The target was a HIRAN domain-containing protein from Sphingobacteriaceae, or possibly one domain of it.

Target sequence: MGGGGGKKYSRVHKPYTSPLREEPQVKTGSLFNEDDDCAKINFIDILQNVNSQEISSIHIGEILRVILSNSNRGTTVTVVNNEGNICGYLISPEAIKLIECLQKKVQYCAKVLRILDRTITVQIFKRN

Starting minibinder sequence: DLEAEMRELFERAEDAEELHDLMAEFLSRFVDEWRAARARGGEESRRRLRRIEREFRRFARRYAERLRELQQ

Structure prediction before any mutation:
């Protein structure tokens, strides 16, 4: 039985993933789900820096658009109405993930759920 | 240290437009850090991403507070 072998190798040399070792590293599931990850984005947020003059023209149920805006200092996630007027901004960790999808030209909507005082709550989801 | 820099610059901002430009700059820096952390993969990536999220929430809260002060 091993008496002569000296091969005390033992046991566990079995890699946990023979051919699939490459696949987890390549993130194949990520590639397959790339558009799916952007399509799964759906979250509720509060608009920041709301333009007070636009509050009176915004209605519950209205569908606003989400775009990237560039400034000399950086990029922001901006919510605009159909006329192109800025309604507010998204500044939350969820919006960071949204930035990548916006850079891939995926389009998003911001549906107005609630307006209370100066607070506008929106639902962010992919436009179809 | 980065957080201290953000706080000092937000305190110095004199109007909402200047604050907005600062917000855009730091948002870009958070995005860069987030991308770098995600590219590492694994459990270290997950820990670092959670840390970045916590810092971002503090940043967003301070921004909102400062904006409110400037608009009042």
């Amino acid at each position: 039985m091993g008496g002569g072998g000296g091969k005390k190798y033992s046991r566990v040399h079995k890699p946990y993933t023979s051919p699939l070792r490459e696949e987890p590293q390549v993130k194949t599931g990520s590639l397959f789900n790339e558009d799916d990850d952007c399509a799964k984005i759906n979250f509720i947020d509060i608009l920041q820096n709301v333009n007070s003059q636009e509050i009176s023209s915004i209605h519950i149920g209205e569908i606003l658009r989400v775009i990237l805006s560039n400034s000399n200092r950086g990029t922001t996630v901006t919510v605009v109405n159909n006329e192109g007027n800025i309604c507010g901004y998204l500044i939350s960790p969820e919006a960071i993930k949204l930035i990548e999808c916006l850079q891939k030209k995926v389009q998003y909507c911001a549906k107005v759920l609630r307006i209370l005082d100066r607070t506008i709550t929106v639902q962010i989801f992919k436009r179809n | 240290d980065l957080e201290a820099e953000m706080r000092e610059l937000f305190e110095r901002a004199e109007d909402a437009e200047e604050l907005h430009d600062l917000m855009a700059e730091f948002l870009s820096r958070f995005v860069d850090e987030w991308r770098a952390a995600r590219a590492r993969g694994g459990e270290e990536s997950r820990r670092r991403l959670r840390r970045i999220e916590r810092e971002f929430r503090r940043f967003a809260r301070r921004y909102a507070e400062r904006l409110r002060e400037l608009q009042q």

All structures and binding changes below were computed predictions, not measurements.

In step 1, R35N+L67H drew a predicted verdict of severe impairment against the starting design, which served as the first template. On binder helix 2, Arg35 had formed a salt bridge with target Glu100 and a hydrogen bond with Gln103, whereas the short, neutral Asn35 found no lasting partner. On helix 3, His67 kept the contact Leu67 had made with target Asn49 and added a hydrogen bond. Losing the arginine's reach and charge seemed the likelier cause, but the substitutions were not separated. Both were dropped.

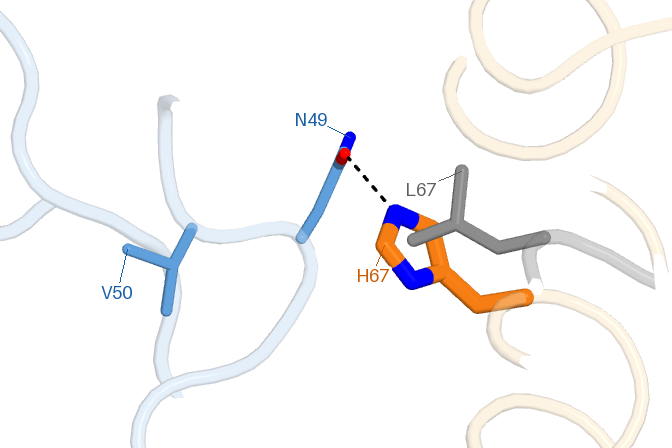
L67H beside target Asn49 and Val50, with the old side chain in gray, the new one in orange and target residues in blue. In every panel, a dashed line is a polar contact in that particular model; the text counts only contacts that most of the models share.

In step 2, M23F was predicted to bind far worse than the template. Met23, on binder helix 2, had lain against target Thr76 and Ile91, while Phe23 touched only Ile91. A rigid ring probably fitted poorly in a space that suited a flexible, unbranched chain. Met23 stayed.

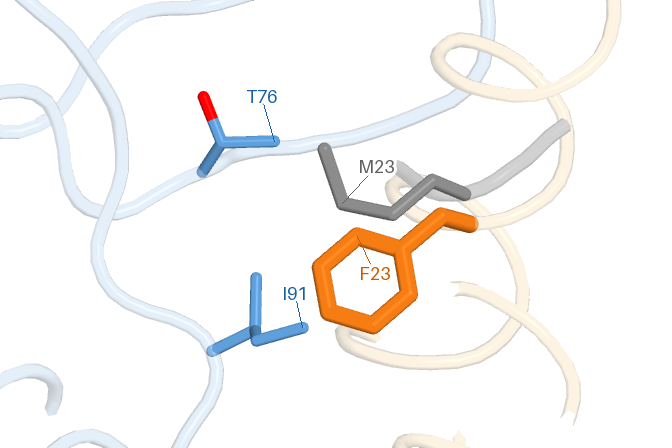
M23F with target Thr76 and Ile91.

With L22S+E25D in step 3, the binder ranked below the template in predicted binding. Both positions lay on helix 2 near the target's loop residue Arg73. Ser22 hydrogen-bonded to this arginine, which Leu22 had only grazed. The shorter Asp25 still touched it but lost the salt bridge of Glu25, and binder Ser28 lost its hydrogen bond to the backbone of target Thr75. Serine and aspartate also favor helices less than the residues they replaced. No single cause could be assigned, and the pair was discarded.

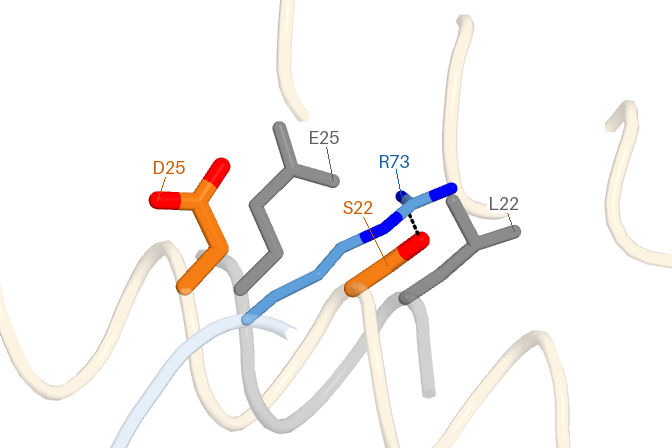
L22S+E25D with target Arg73.

When H20Y was introduced in step 4, the predicted verdict was impairment. His20, on binder helix 2, had rested against Tyr89 in a target strand. Tyr20 kept that contact, extended to target Ser71 and Thr76, and hydrogen-bonded to Thr76, while binder Phe59 reached target Ile91. These additions did not explain the decline, although they showed that more contact need not mean a better prediction. His20 stayed.

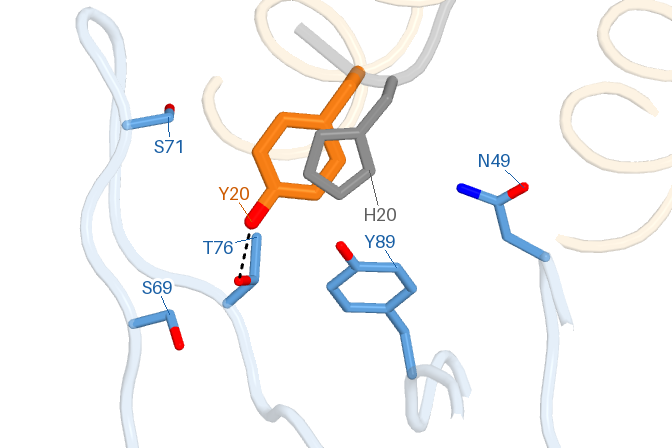
H20Y among target Ser71, Thr76 and Tyr89.

In step 5, A24V was predicted to bind better than the template. Ala24, on binder helix 2, had touched only target Gly74, whereas Val24 also reached Arg73 and Thr76. Glycine leaves room above a strand, and valine's extra methyl groups plausibly filled it. Binder Leu27 took over from Met23 against Thr76, and the gain came even though Ser28 lost its hydrogen bond to the target backbone. This variant became the template.

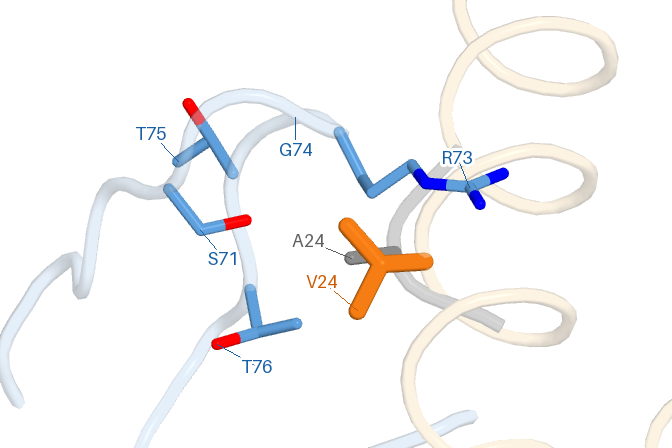
A24V with target Arg73, Gly74 and Thr76.

With H20F in step 6, the binder ranked far below the new template in predicted binding. Phe20 still met target Tyr89, as His20 had, and also touched Asn49 and Ile91. Meanwhile, binder Glu25 lost its salt bridge with target Arg73, and binder Leu67 left Asn49. The larger, nonpolar ring may have disturbed the seating of the helices. The substitution was rejected.

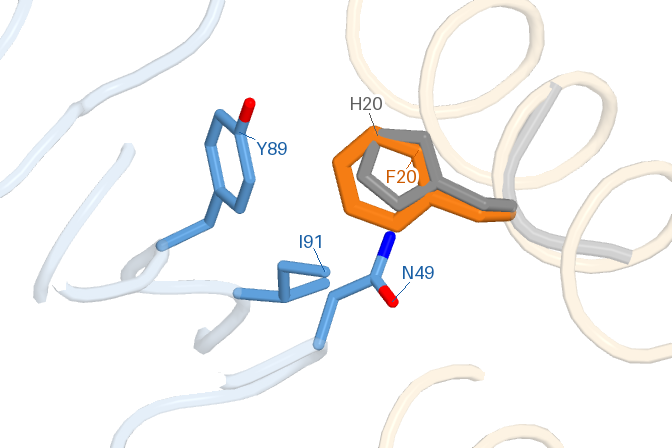
H20F near target Asn49, Tyr89 and Ile91, with the old binder superimposed on the new pose.

In step 7, the predicted verdict on E53K+A60K, both on binder helix 3, was severe impairment. Lys53 lay against target Pro93 just as Glu53 had. Lys60 kept alanine's contact with target Ile91, hydrogen-bonded to its backbone and formed a salt bridge with Asp45. However, binder Val31 lost target Ile96 and Leu67 lost Asn49, while Leu27 gained Ile99. A long, charged chain at position 60 may have crowded the nonpolar patch, though the charge reversal at 53 could also have mattered. Neither was kept.

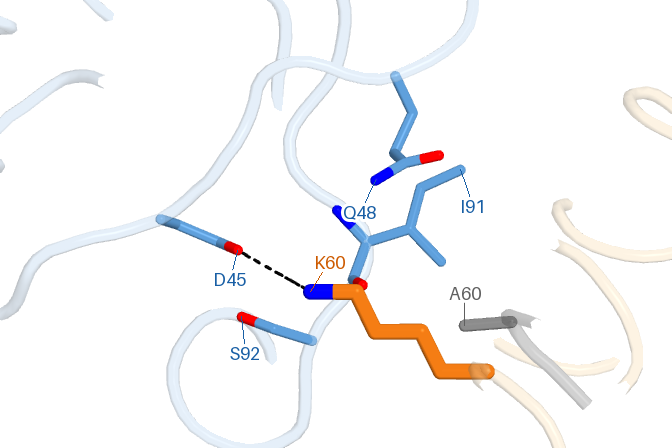
A60K with target Asp45, Ile91 and Ser92.

In step 8, Q71R was predicted to bind better than the template. Near the end of binder helix 3, Gln71 had only brushed target Asn49 and Arg118. Arg71 made a hydrogen bond to Asn49. Its longer side chain, tipped with hydrogen-bond donors, probably suited this polar loop at the edge of the interface. It joined Val24 in the template.

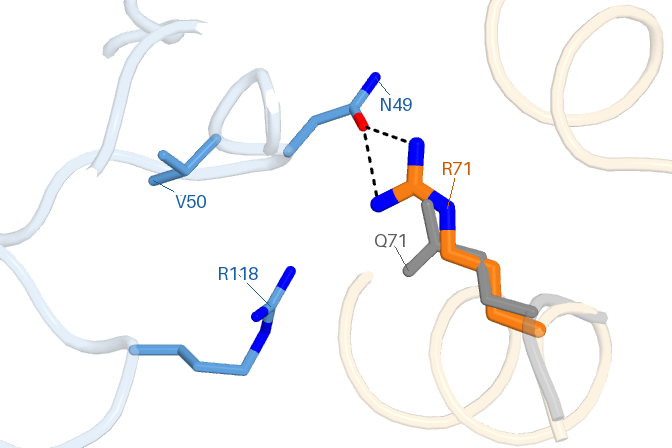
Q71R with target Asn49, Val50 and Arg118.

With E53M+Y63F in step 9, predicted binding fell below the template's. On binder helix 3, Met53 preserved the contact with target Pro93. Tyr63 had lain against target Ile91 and hydrogen-bonded to Asn49, and Phe63 touched both but had no hydroxyl for the bond. Binder Glu25 also lost some contact with target Arg73. The missing hydroxyl was a reasonable suspect, but this step and step 7 both removed Glu53, so a role for that residue remained possible. The template was unchanged.

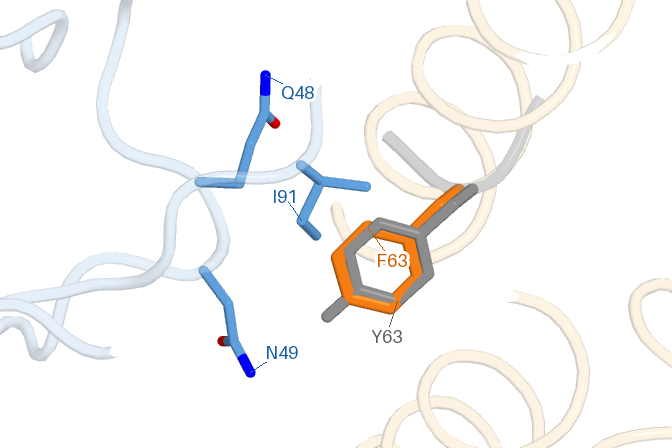
Y63F with target Gln48, Asn49 and Ile91.

When H20F was introduced in step 10, now alongside Arg71, the predicted verdict was severe impairment. As before, Phe20 spread from target Tyr89 to Asn49 and Ile91. Binder Glu25 lost its hold on target Arg73, salt bridge included, and binder Leu27 came away from Thr76. The repeated result suggested that this ring unsettled helix 2 in either background, and His20 was retained.

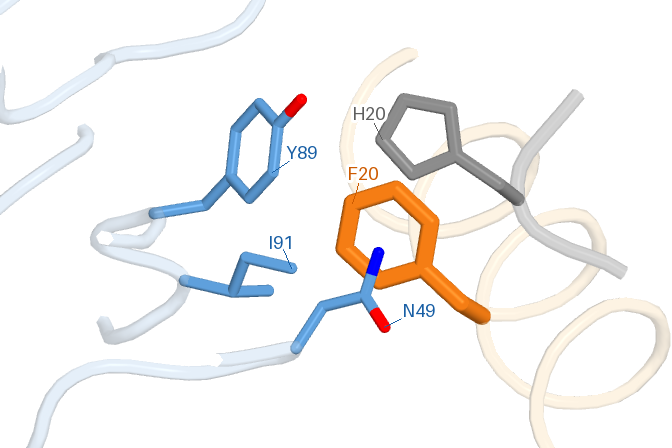
H20F with target Asn49, Tyr89 and Ile91.

In step 11, D32R was predicted to bind about as well as the template. Neither Asp32 nor Arg32, on binder helix 2, made lasting contact with the target, which probably explained why even a charge reversal mattered so little. It was not carried forward.

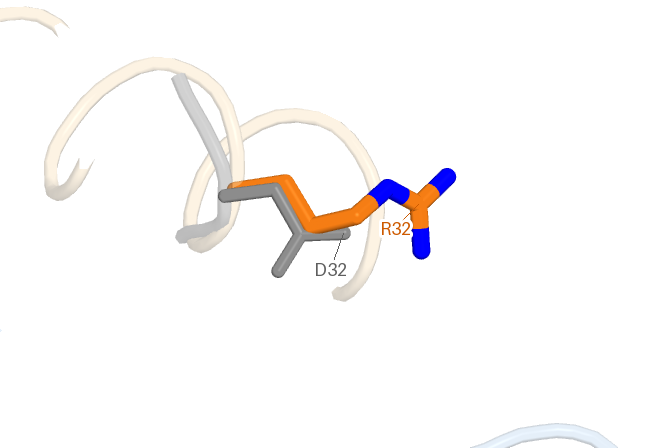
D32R, with no target residue close enough to be shown.

With H20M in step 12, the binder ranked below the template in predicted binding. Met20 kept the contact with target Tyr89, but binder Val24 lost Thr76, and Glu25 lost both its close contact and its salt bridge with Arg73. Since a flexible chain had now fared worse along with tyrosine and phenylalanine, ring size alone was not the explanation. Histidine's compact, polar ring appeared to suit the site best, and it stayed.

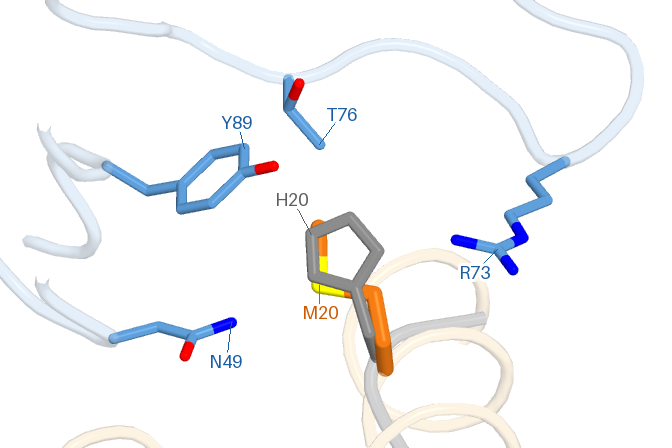
H20M with target Arg73, Thr76 and Tyr89.

In step 13, the predicted verdict on M6I+S28N was improvement. Position 6, on binder helix 1, had no lasting target contact as either methionine or isoleucine. On helix 2, Ser28 had only skimmed target residues 73 to 75, whereas Asn28 settled against Gly74 and hydrogen-bonded to the backbone of Thr75. Binder Val31 also gained target Ile99 and Tyr63 drew against Asn49, while Ala60 left Ile91. The amide's longer reach to the strand offered a plausible explanation, although an effect of Ile6 on the binder's own fold could not be excluded. Both entered the template.

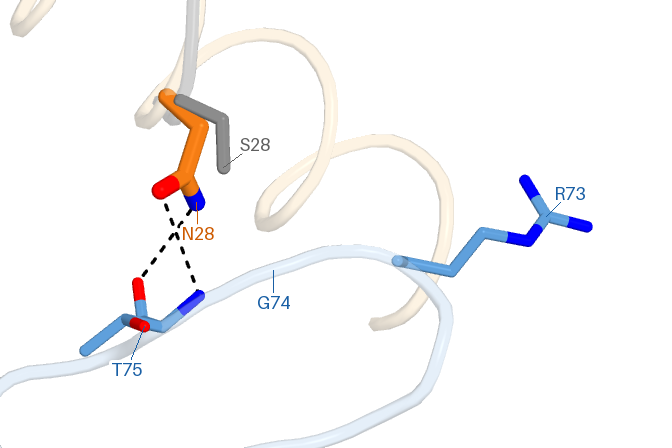
S28N with target Arg73, Gly74 and Thr75.

In step 14, D21G was predicted to bind about as well as the updated template. Asp21, on binder helix 2, had leaned on target Arg73, and Gly21 hardly reached it. That contact seemed to contribute little. With no gain from the glycine, Asp21 was kept.

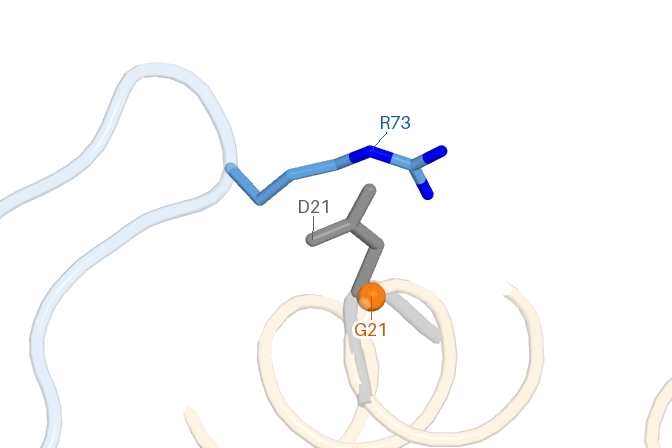
D21G with target Arg73.

With E25R in step 15, the binder ranked alongside the template in predicted binding. The salt bridge between binder Glu25 and target Arg73 disappeared, and Arg25 made only glancing contact. The bridge therefore looked dispensable, perhaps because long surface side chains can turn toward water. This also made its loss a weak explanation for the declines in steps 3, 6, 10 and 12. Glu25 stayed.

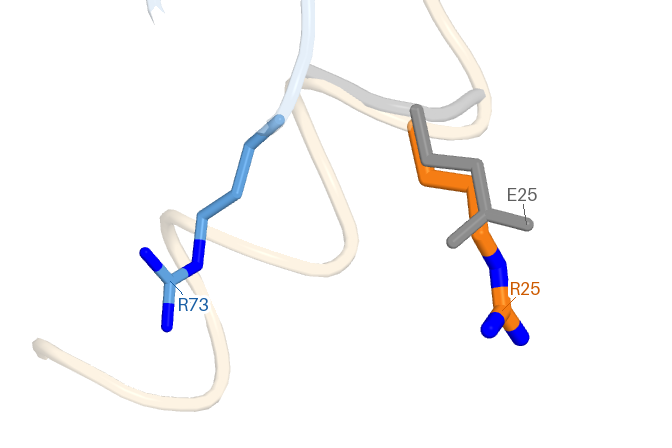
E25R with target Arg73.

When M23F was introduced into this template in step 16, the predicted verdict was severe impairment. Both Met23 and Phe23 touched target Ile91, but the binder's pose shifted, with its Ala60 regaining Ile91 and its Tyr63 losing close contact with Asn49. Met23 no longer touched target Thr76 in this template, so losing that contact could not account for both this result and step 2. Poor accommodation of the ring fitted both. Methionine was retained.

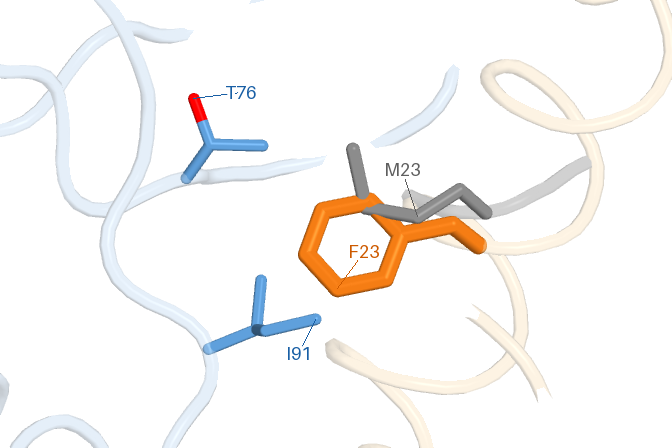
M23F with target Thr76 and Ile91.

In step 17, A4R was predicted to bind about as well as the template. The position lay on binder helix 1, and neither alanine nor arginine engaged the target, so the added charge apparently had nothing to act on. It was not adopted.

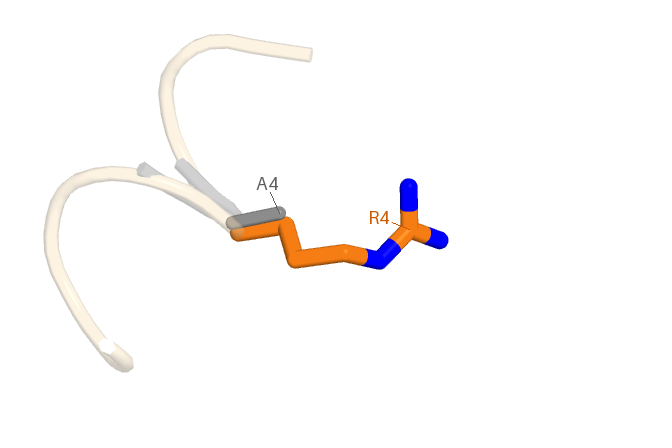
A4R, with no target residue near enough to be drawn.

With L27F in step 18, predicted binding was roughly level with the template's. Leu27, on binder helix 2, had touched target Thr76, whereas Phe27 met Ile91 and Ile99 instead. Unlike position 23, this site seemed to have room for a ring, with one set of contacts traded for another of similar value. Leu27 stayed.

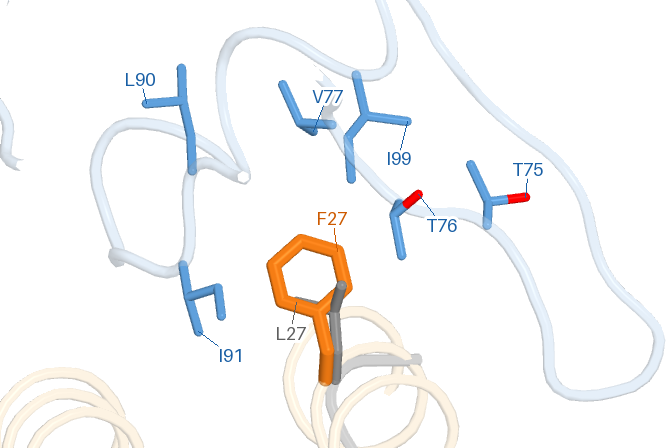
L27F among target Thr76, Ile91 and Ile99.

In step 19, the predicted verdict on E17D was essentially no change. The substitution shortened an acidic side chain on binder helix 2, and neither version made persistent contact with the target. It was not carried forward.

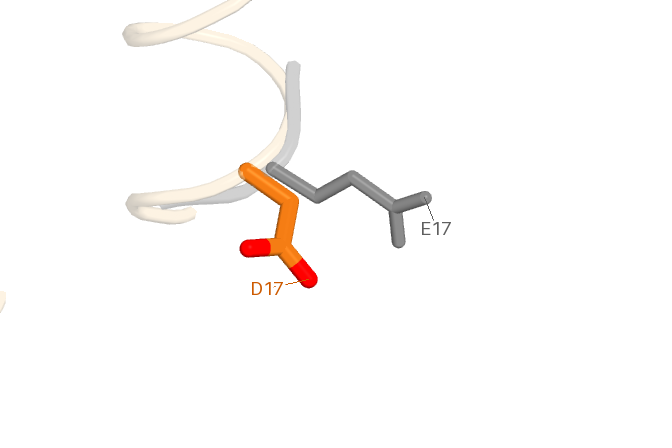
E17D, with no target residue within drawing distance.

The best design was the template from step 13, carrying M6I+A24V+S28N+Q71R. It was predicted to bind far better than the starting design, and its interface was modelled with confidence.

Final sequence: DLEAEIRELFERAEDAEELHDLMVEFLNRFVDEWRAARARGGEESRRRLRRIEREFRRFARRYAERLRELRQ

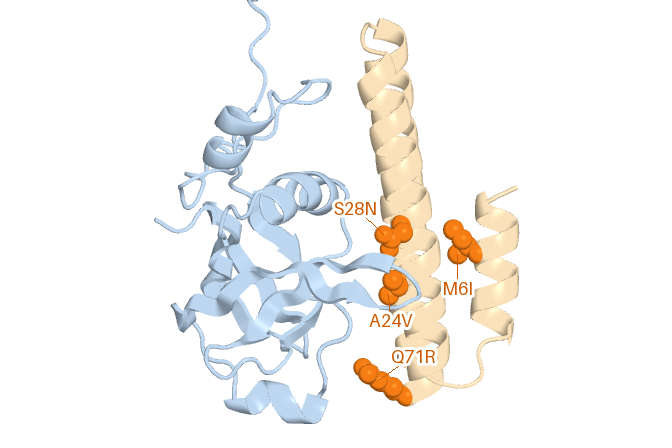
The whole final complex, with the target in pale blue, the binder in pale orange and the side chains that differ from the start as orange spheres.

Overall, the predictions favored a binder whose helices 2 and 3 covered the target's nonpolar patch of Ile91, Pro93, Ile96 and Ile99. Binder Met23, Val31, Trp34, Phe56 and Tyr63 supplied much of that cover, although Val31, Trp34 and Phe56 were never varied. Position 23 favored flexible methionine over phenylalanine, while 27 accepted either leucine or phenylalanine. Along target residues 73 to 76, the preferred choices were a small, branched valine at binder position 24 and, in a paired substitution, an asparagine at 28 that reached the strand's backbone. Against target Tyr89, His20 outranked every replacement tried.

Around that patch, the predictions favored polar side chains able to reach specific partners. Binder Tyr63 and Arg71 hydrogen-bonded to target Asn49, Arg35 and Arg38 paired with Glu100, and Arg57 paired with Glu94. Of these, only the benefit of Arg71 was isolated. Charges facing target Arg73 from positions 21 and 25 appeared optional, and the substitutions at 4, 17 and 32 made little difference.

The clearest things to avoid were phenylalanine at binder position 20 or 23, followed by tyrosine or methionine at 20. Paired substitutions also cautioned, less firmly, against removing Arg35, Glu53 or the Tyr63 hydroxyl, placing lysine at 60, or combining Ser22 with Asp25. New hydrogen bonds and salt bridges appeared in several lower-ranked variants, so an added contact did not by itself signal better predicted binding.